Engineer: The target is a BrnT family toxin: MKIAGFDWDEGNWPKCGKHGVSRDEIEQVLLGTPAVMPDSTQDEPRMRAIGKTDVGRYAFLVFMLRKKDEKTWLRPISARYMHQKEVSHYENQI

The starting antibody Fv, numbered sequentially along each chain (H: heavy, L: light, target residues unprefixed), is: VH: QVQLQQSGPRLVRPSQTLSLTCAISGDSVTDPIVYWSWIRQSPSRGLEWLGRTYLILKWWNDYAVSVKSRITVNPDTSRNQFTLQLNSVTPEDTALYYCARAGDEPDSYSRSLFHYWGQGTLVTVSS VL: QSALTQPASVSGSPGQSITISCTGTSSDIGGNNYVNWYQQHPDKAPKVLLYEVSKRASGVSSRFSGSKSGNTASLTISGLQAEDQADYHCSSFSIGEGVVFGGGTKLTVL

The predicted pose of the binder on its target:
Amino acid sequence: MKIAGFDWDEGNWPKCGKHGVSRDEIEQVLLGTPAVMPDSTQDEPRMRAIGKTDVGRYAFLVFMLRKKDEKTWLRPISARYMHQKEVSHYENQI
Amino acid sequence: QVQLQQSGPRLVRPSQTLSLTCAISGDSVTDPIVYWSWIRQSPSRGLEWLGRTYLILKWWNDYAVSVKSRITVNPDTSRNQFTLQLNSVTPEDTALYYCARAGDEPDSYSRSLFHYWGQGTLVTVSS
Amino acid sequence: QSALTQPASVSGSPGQSITISCTGTSSDIGGNNYVNWYQQHPDKAPKVLLYEVSKRASGVSSRFSGSKSGNTASLTISGLQAEDQADYHCSSFSIGEGVVFGGGTKLTVL
């Protein structure tokens, strides 16, 4: 699956950054090697992602895929930094 | 236009594996944010969703709790199809089996809105 | 035993309005708006009528309308016509269970 880029508009930004994670940091996480899993609490194609920003800070993201112009785009939905307890738990499982 | 064509045996003995295939035309099984499901229908239970496969970055499966221990749904990218395997069948598995595609209504991202259906395969489980 | 409860049958005369109910719980109908309705004629696969409670699929007549209140969704067909004679199925999303359907309702047009 090829990803064309990020789908940002007034529907998800600045809302996606309301917990202090920048747009650049969201993109850093998603362009890296995040751990990804489906979000089973919704009947929508939402995915959960855990990954690091360029400076090594862990973030928890929700995103979805969007078809636009016959291409597939990443649409961030929400983002927050992870608490230390969450980081420790995640690192014990990798 | 998307079309789903089913194939597979119509008679299966108890304890054997029920196997069905759904061939896809007008779309790819690898189409992102599209959900490839199996649904069955019987007079006593009506419509019953069994499970799905889909490709979002990698392949995923979701299965109904009632069949989770016995079901496998797999894509076949080389033949542009997906399959159902239901192990250890009993007469209670006798039903009209459908494959279906969800995730394609223009103003909805629902994973459970089945807009395209195969023609159905009546499978009888009997000695 | 279906997860959602529908009446087994409903009947009406041409030109009348009828309503088909679909009752679930707070975990499905009551908890979200992912409620769909399908029409199924004999020997045919189901066809989407309504989605997200009240939105009509492309090409579906405005005679078909939907609503919900609490744990019950309703499909209303106004101006009944002979071709409306079919089975009608509701469905919903249920956290932990996935897709759930009602038992189906046979509509007879007298």

Analyst: However plausible, the structures and binding effects here are all computed, not measured.

Engineer: Say we put H:D31I+H:L57I into the binder. Gain, loss, or no real change?

Analyst: No real change is predicted, so the starting design remains the parent. H:Ile31 gives up the aspartate's salt bridge and only grazes Lys67, while H:Ile57 rests against Val36 and Phe63 as the leucine does. That salt bridge seems dispensable, at least in this pairing.

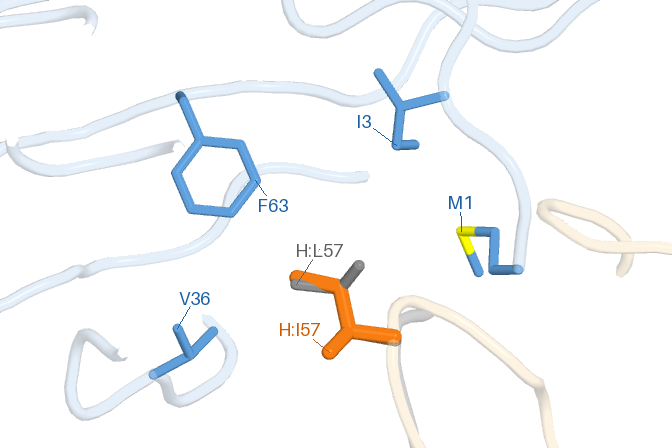
H:L57I, old side chain gray and new orange, with target Met1, Ile3, Val36 and Phe63 in blue. The close-ups each come from a single predicted structure, whose polar contacts are dashed; the text goes by what most predictions agree on, which may be fewer bonds.

Engineer: Does H:S110D+L:F93W lose or gain affinity relative to the parent?

Analyst: It loses a great deal of predicted affinity. In the parent, H:Ser110 hydrogen-bonds to Asp43, and L:Phe93 lies along Thr41, Gln42 and Asp43. The mutant cannot be placed reliably. Charge repulsion from Asp43 or the tryptophan's bulk could be responsible.

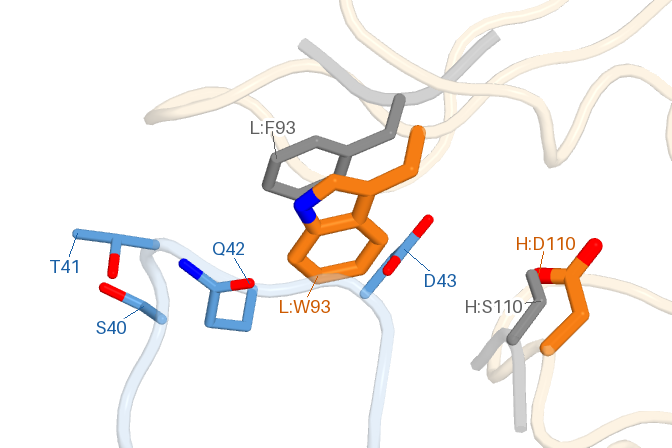
H:S110D+L:F93W beside target Ser40 through Asp43.

Engineer: Is H:I33M+H:S112Y a poorer binder than the parent?

Analyst: Yes, far poorer by prediction, with no dependable bound structure. The parent's H:Ile33 nestles against Pro45, Leu65 and Lys67, and H:Ser112 hydrogen-bonds to Asp43. Tyrosine may not fit the serine's space, but the two mutations' effects cannot be separated.

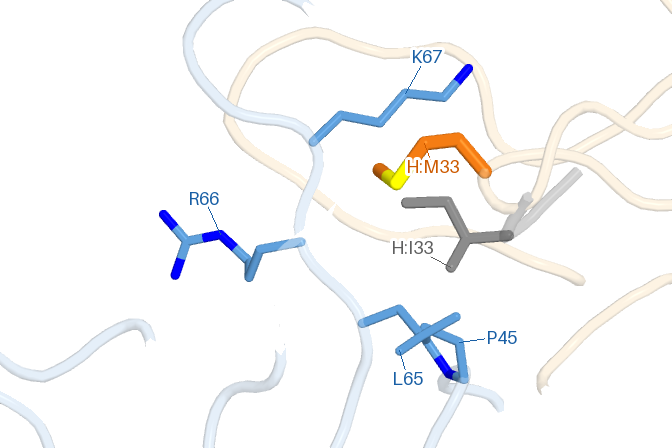
H:I33M laid onto the parent's pose, with target Pro45, Leu65, Arg66 and Lys67.

Engineer: What is the expected binding outcome of L:Y34R?

Analyst: Improved binding is expected, and this becomes the parent. In CDR-L1, the tyrosine contacts Asp43 and Glu44 and hydrogen-bonds to the latter. Arginine forms salt bridges with both. Matching this acidic loop with a positive charge probably outweighs the hydrogen bonds lost from H:Tyr109 to Arg66 and from H:Arg111 to the Glu44 backbone.

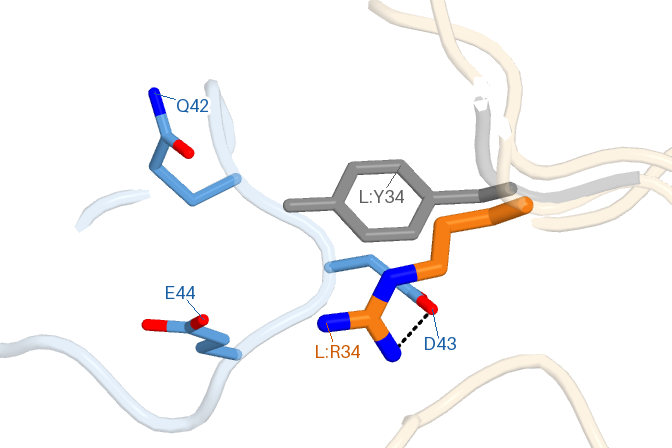
L:Y34R with target Gln42, Asp43 and Glu44.

Engineer: Say we introduce H:P32V+H:L55F. Gain, loss, or no real change?

Analyst: A predicted gain, and both mutations carry forward. H:Val32 keeps the proline's Met1 contact and backbone hydrogen bond to Lys67, whereas H:Phe55 loses the leucine's steady contact with Met1. Those local changes don't explain the gain. Elsewhere, H:Tyr109 settles against Met64 and Arg66, and H:Arg111 adds a hydrogen bond to the Asp43 backbone, so CDR-H3 may sit better. Neither mutation can take sole credit.

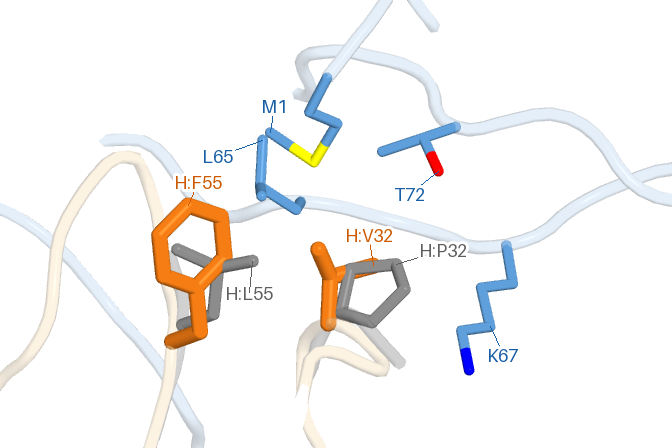
H:P32V+H:L55F with target Met1, Leu65, Lys67 and Thr72.

Engineer: Does H:V32Y lose or gain affinity?

Analyst: It loses predicted affinity. Tyrosine retains the valine's contacts with Met1 and Lys67 and also reaches Leu65 and Thr72. The contacts don't account for the loss, and touching more of the target evidently need not help.

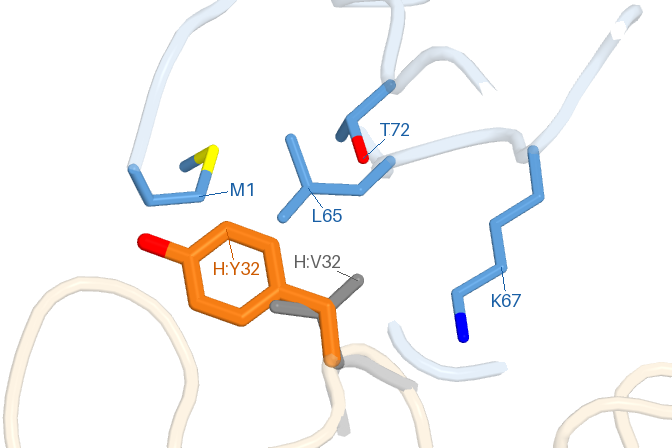
H:V32Y with target Met1, Leu65, Lys67 and Thr72.

Engineer: Is H:V34W a poorer binder than the parent?

Analyst: Yes, it is modelled as much poorer. H:Val34 only brushes Lys67, yet tryptophan leaves the binding arrangement uncertain. Lost contacts hardly explain that; perhaps the large ring distorts CDR-H1, whose neighbouring residues do engage the target.

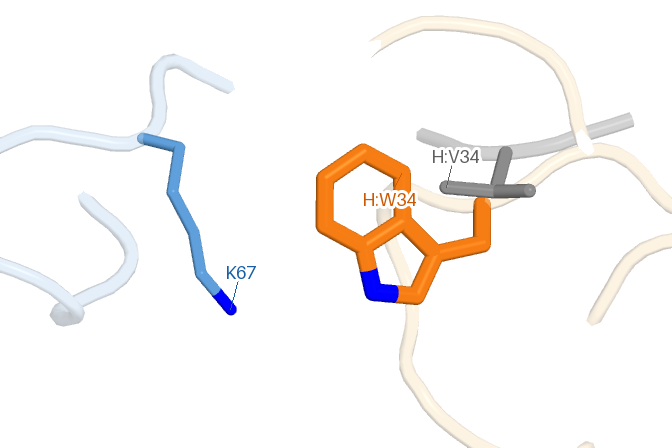
H:V34W with target Lys67.

Engineer: What should we expect from H:I33L+H:S112G?

Analyst: Diminished binding is expected. H:Leu33 still meets Pro45, Leu65 and Arg66 but loses the isoleucine's contact with Lys67. H:Gly112 makes neither the serine's side-chain nor its backbone hydrogen bond to Asp43, and H:Tyr35 slips off Pro45. Looser packing and lost hydrogen bonds could both contribute.

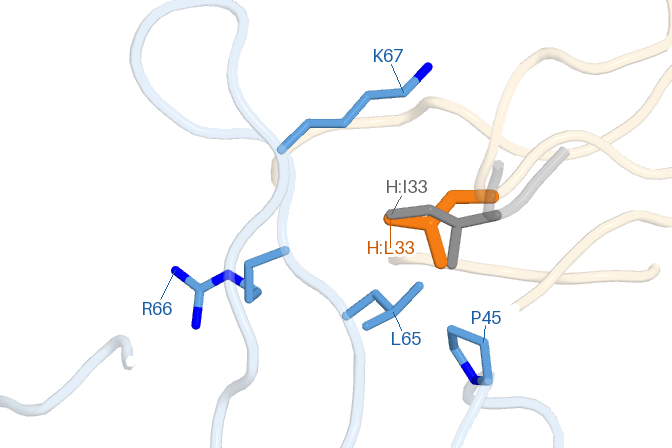
H:I33L with target Pro45, Leu65, Arg66 and Lys67.

Engineer: Say we make L:F93H. Gain, loss, or no real change?

Analyst: A large predicted loss. This CDR-L3 phenylalanine spans Thr41, Gln42 and Asp43, while histidine no longer reaches Thr41. A smaller, more polar ring probably covers this stretch of loop less well.

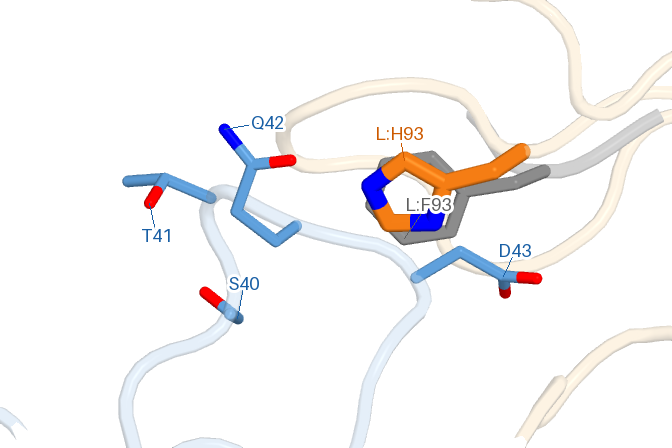
L:F93H beside target Ser40 through Asp43.

Engineer: Does L:F93V lose or gain affinity relative to the parent?

Analyst: Its computed affinity falls sharply, and no trustworthy complex emerges. Valine is nonpolar but presumably too short to replace the ring along Thr41 through Asp43, suggesting that hydrophobicity alone is insufficient.

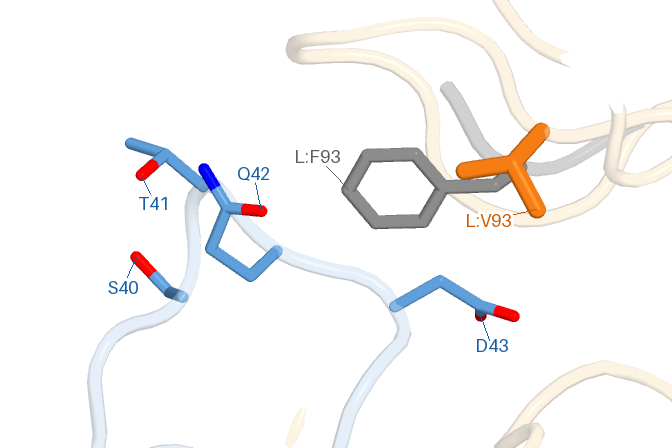
L:F93V beside target Ser40 through Asp43.

Engineer: Is H:Y109R+L:R34Y a poorer binder than the parent?

Analyst: Yes, it is predicted to be poorer. H:Tyr109 lies against Pro45, Met64 and Arg66 and hydrogen-bonds to the Lys67 backbone. Arginine trades all that for a salt bridge to Glu44, while sitting near the like-charged Arg66. Restoring L:Tyr34 replaces the light chain's salt bridges to Asp43 and Glu44 with a hydrogen bond to Glu44. Either exchange could be costly.

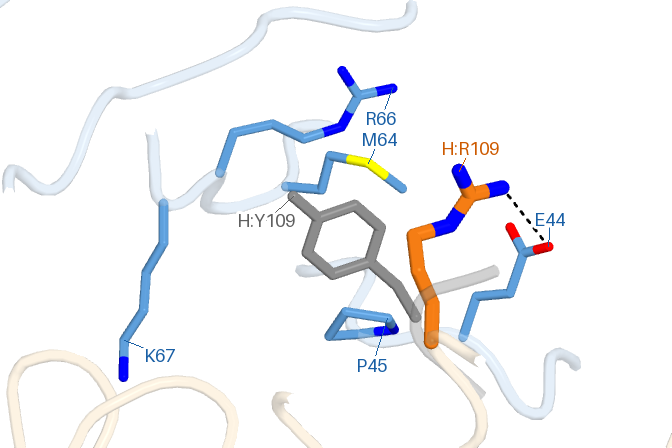
H:Y109R with target Glu44, Pro45, Met64, Arg66 and Lys67.

Engineer: What is the expected outcome of H:V32T+L:R34Y?

Analyst: Weaker binding is expected. Threonine preserves the valine's contacts with Met1 and Lys67, but L:Tyr34 again forfeits the salt bridges, and H:Tyr35 and H:Tyr109 both leave Pro45. The reversion is the likelier cause, given the earlier result for L:Y34R alone, though threonine's polarity may contribute.

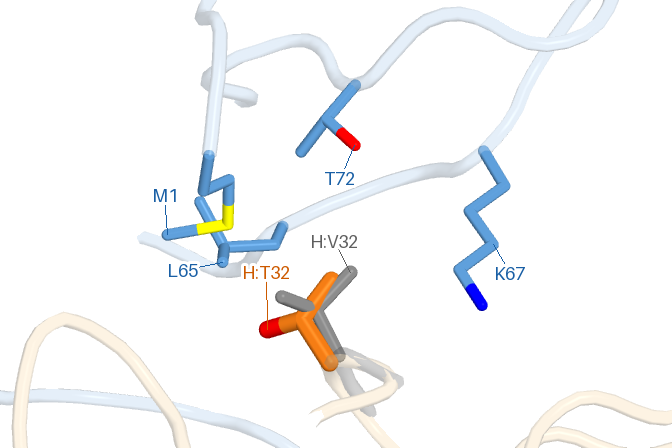
H:V32T with target Met1, Leu65, Lys67 and Thr72.

Engineer: Say we engineer in H:I33E+L:F93Q. Gain, loss, or no real change?

Analyst: A large computed loss, without a reliable placement on the target. H:Ile33, against Pro45 and Leu65 through Lys67, and L:Phe93, against Thr41 through Asp43, both give way to polar residues. These probably replace the packing poorly and cost more to strip of water.

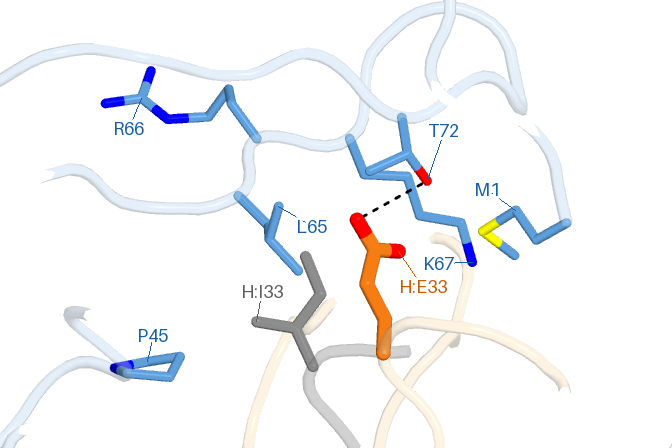
H:I33E with target Pro45, Leu65, Arg66 and Lys67.

Engineer: Does H:D31E+H:S112R lose or gain affinity?

Analyst: It loses heavily in predicted affinity, and its bound geometry is unresolved. Glutamate keeps the charge that pairs H:Asp31 with Lys67, so suspicion falls more on replacing H:Ser112, which hydrogen-bonds to Asp43. Arginine may be too large there despite its complementary charge, though this mutant doesn't isolate it.

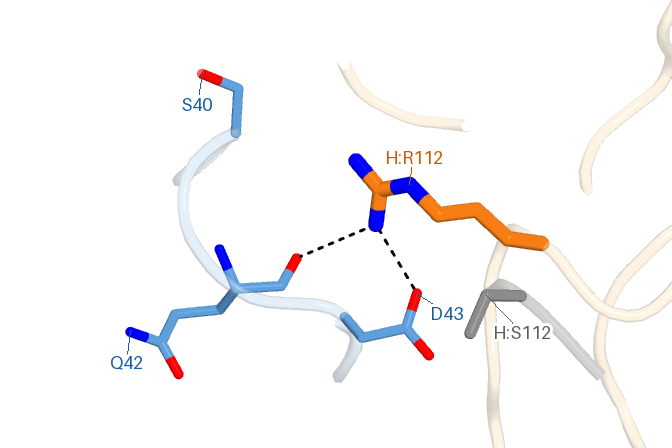
H:S112R with target Ser40, Gln42 and Asp43.

Engineer: Is H:L57F+H:S108H a poorer binder than the parent?

Analyst: No, it is predicted to bind better, and both mutations are kept. In the parent, H:Leu57 of CDR-H2 touches Met1 and Phe63; phenylalanine covers Val36 too. H:Ser108 only skims Glu44, and histidine finds no steady partner. Elsewhere, H:Tyr54 meets Pro38 and H:Arg111 meets Pro45. Fuller coverage of the hydrophobic patch is a plausible reason, but an indirect effect of H:His108 remains possible.

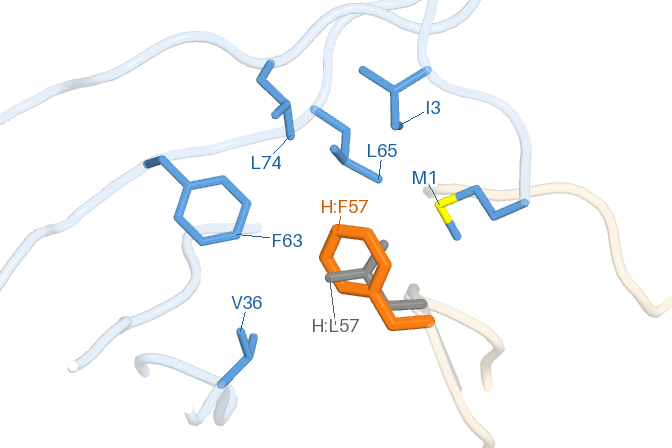
H:L57F with target Met1, Ile3, Val36, Phe63, Leu65 and Leu74.

Engineer: Which design is best overall?

Analyst: The one carrying H:P32V+H:L55F+H:L57F+H:S108H+L:Y34R, which has a confidently modelled interface and is predicted to bind far better than the start: VH: QVQLQQSGPRLVRPSQTLSLTCAISGDSVTDVIVYWSWIRQSPSRGLEWLGRTYFIFKWWNDYAVSVKSRITVNPDTSRNQFTLQLNSVTPEDTALYYCARAGDEPDHYSRSLFHYWGQGTLVTVSS VL: QSALTQPASVSGSPGQSITISCTGTSSDIGGNNRVNWYQQHPDKAPKVLLYEVSKRASGVSSRFSGSKSGNTASLTISGLQAEDQADYHCSSFSIGEGVVFGGGTKLTVL

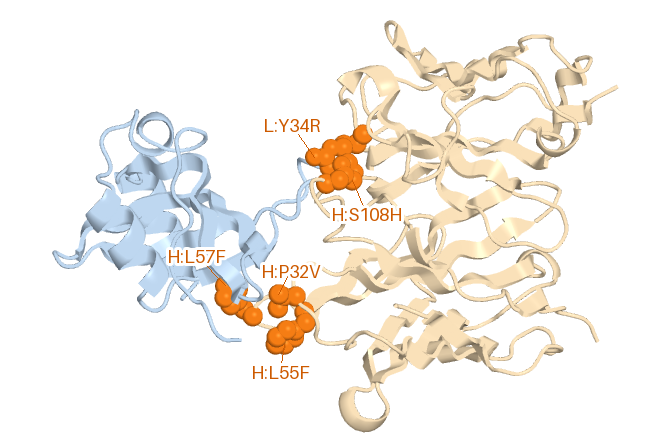
The whole final complex, target pale blue and binder pale orange, with side chains that differ from the start as orange spheres.

Engineer: What does this target want from a binder?

Analyst: Around the loop bearing Asp43, the predictions favor a positive charge at L:Arg34, a phenyl ring at L:Phe93, and hydrogen bonds from H:Arg111 and the small H:Ser110 and H:Ser112.

Over the nonpolar surface including Met1, Val36, Pro45, Met47, Phe63 and Leu65, they favor branched side chains at H:Val32 and H:Ile33 and an aromatic at H:Phe57. H:Ile56 and H:Trp60 also contribute packing, though neither is varied. Beside Arg66, the neutral aromatic H:Tyr109 appears preferable to another positive charge, while H:Asp31 and H:Asp104 pair with Lys67.

The predictions disfavor large rings in place of H:Val32 or H:Val34, and every tested replacement of L:Phe93. Mutants replacing H:Ile33, H:Ser110 or H:Ser112 also fare worse, although that evidence comes only from paired mutations.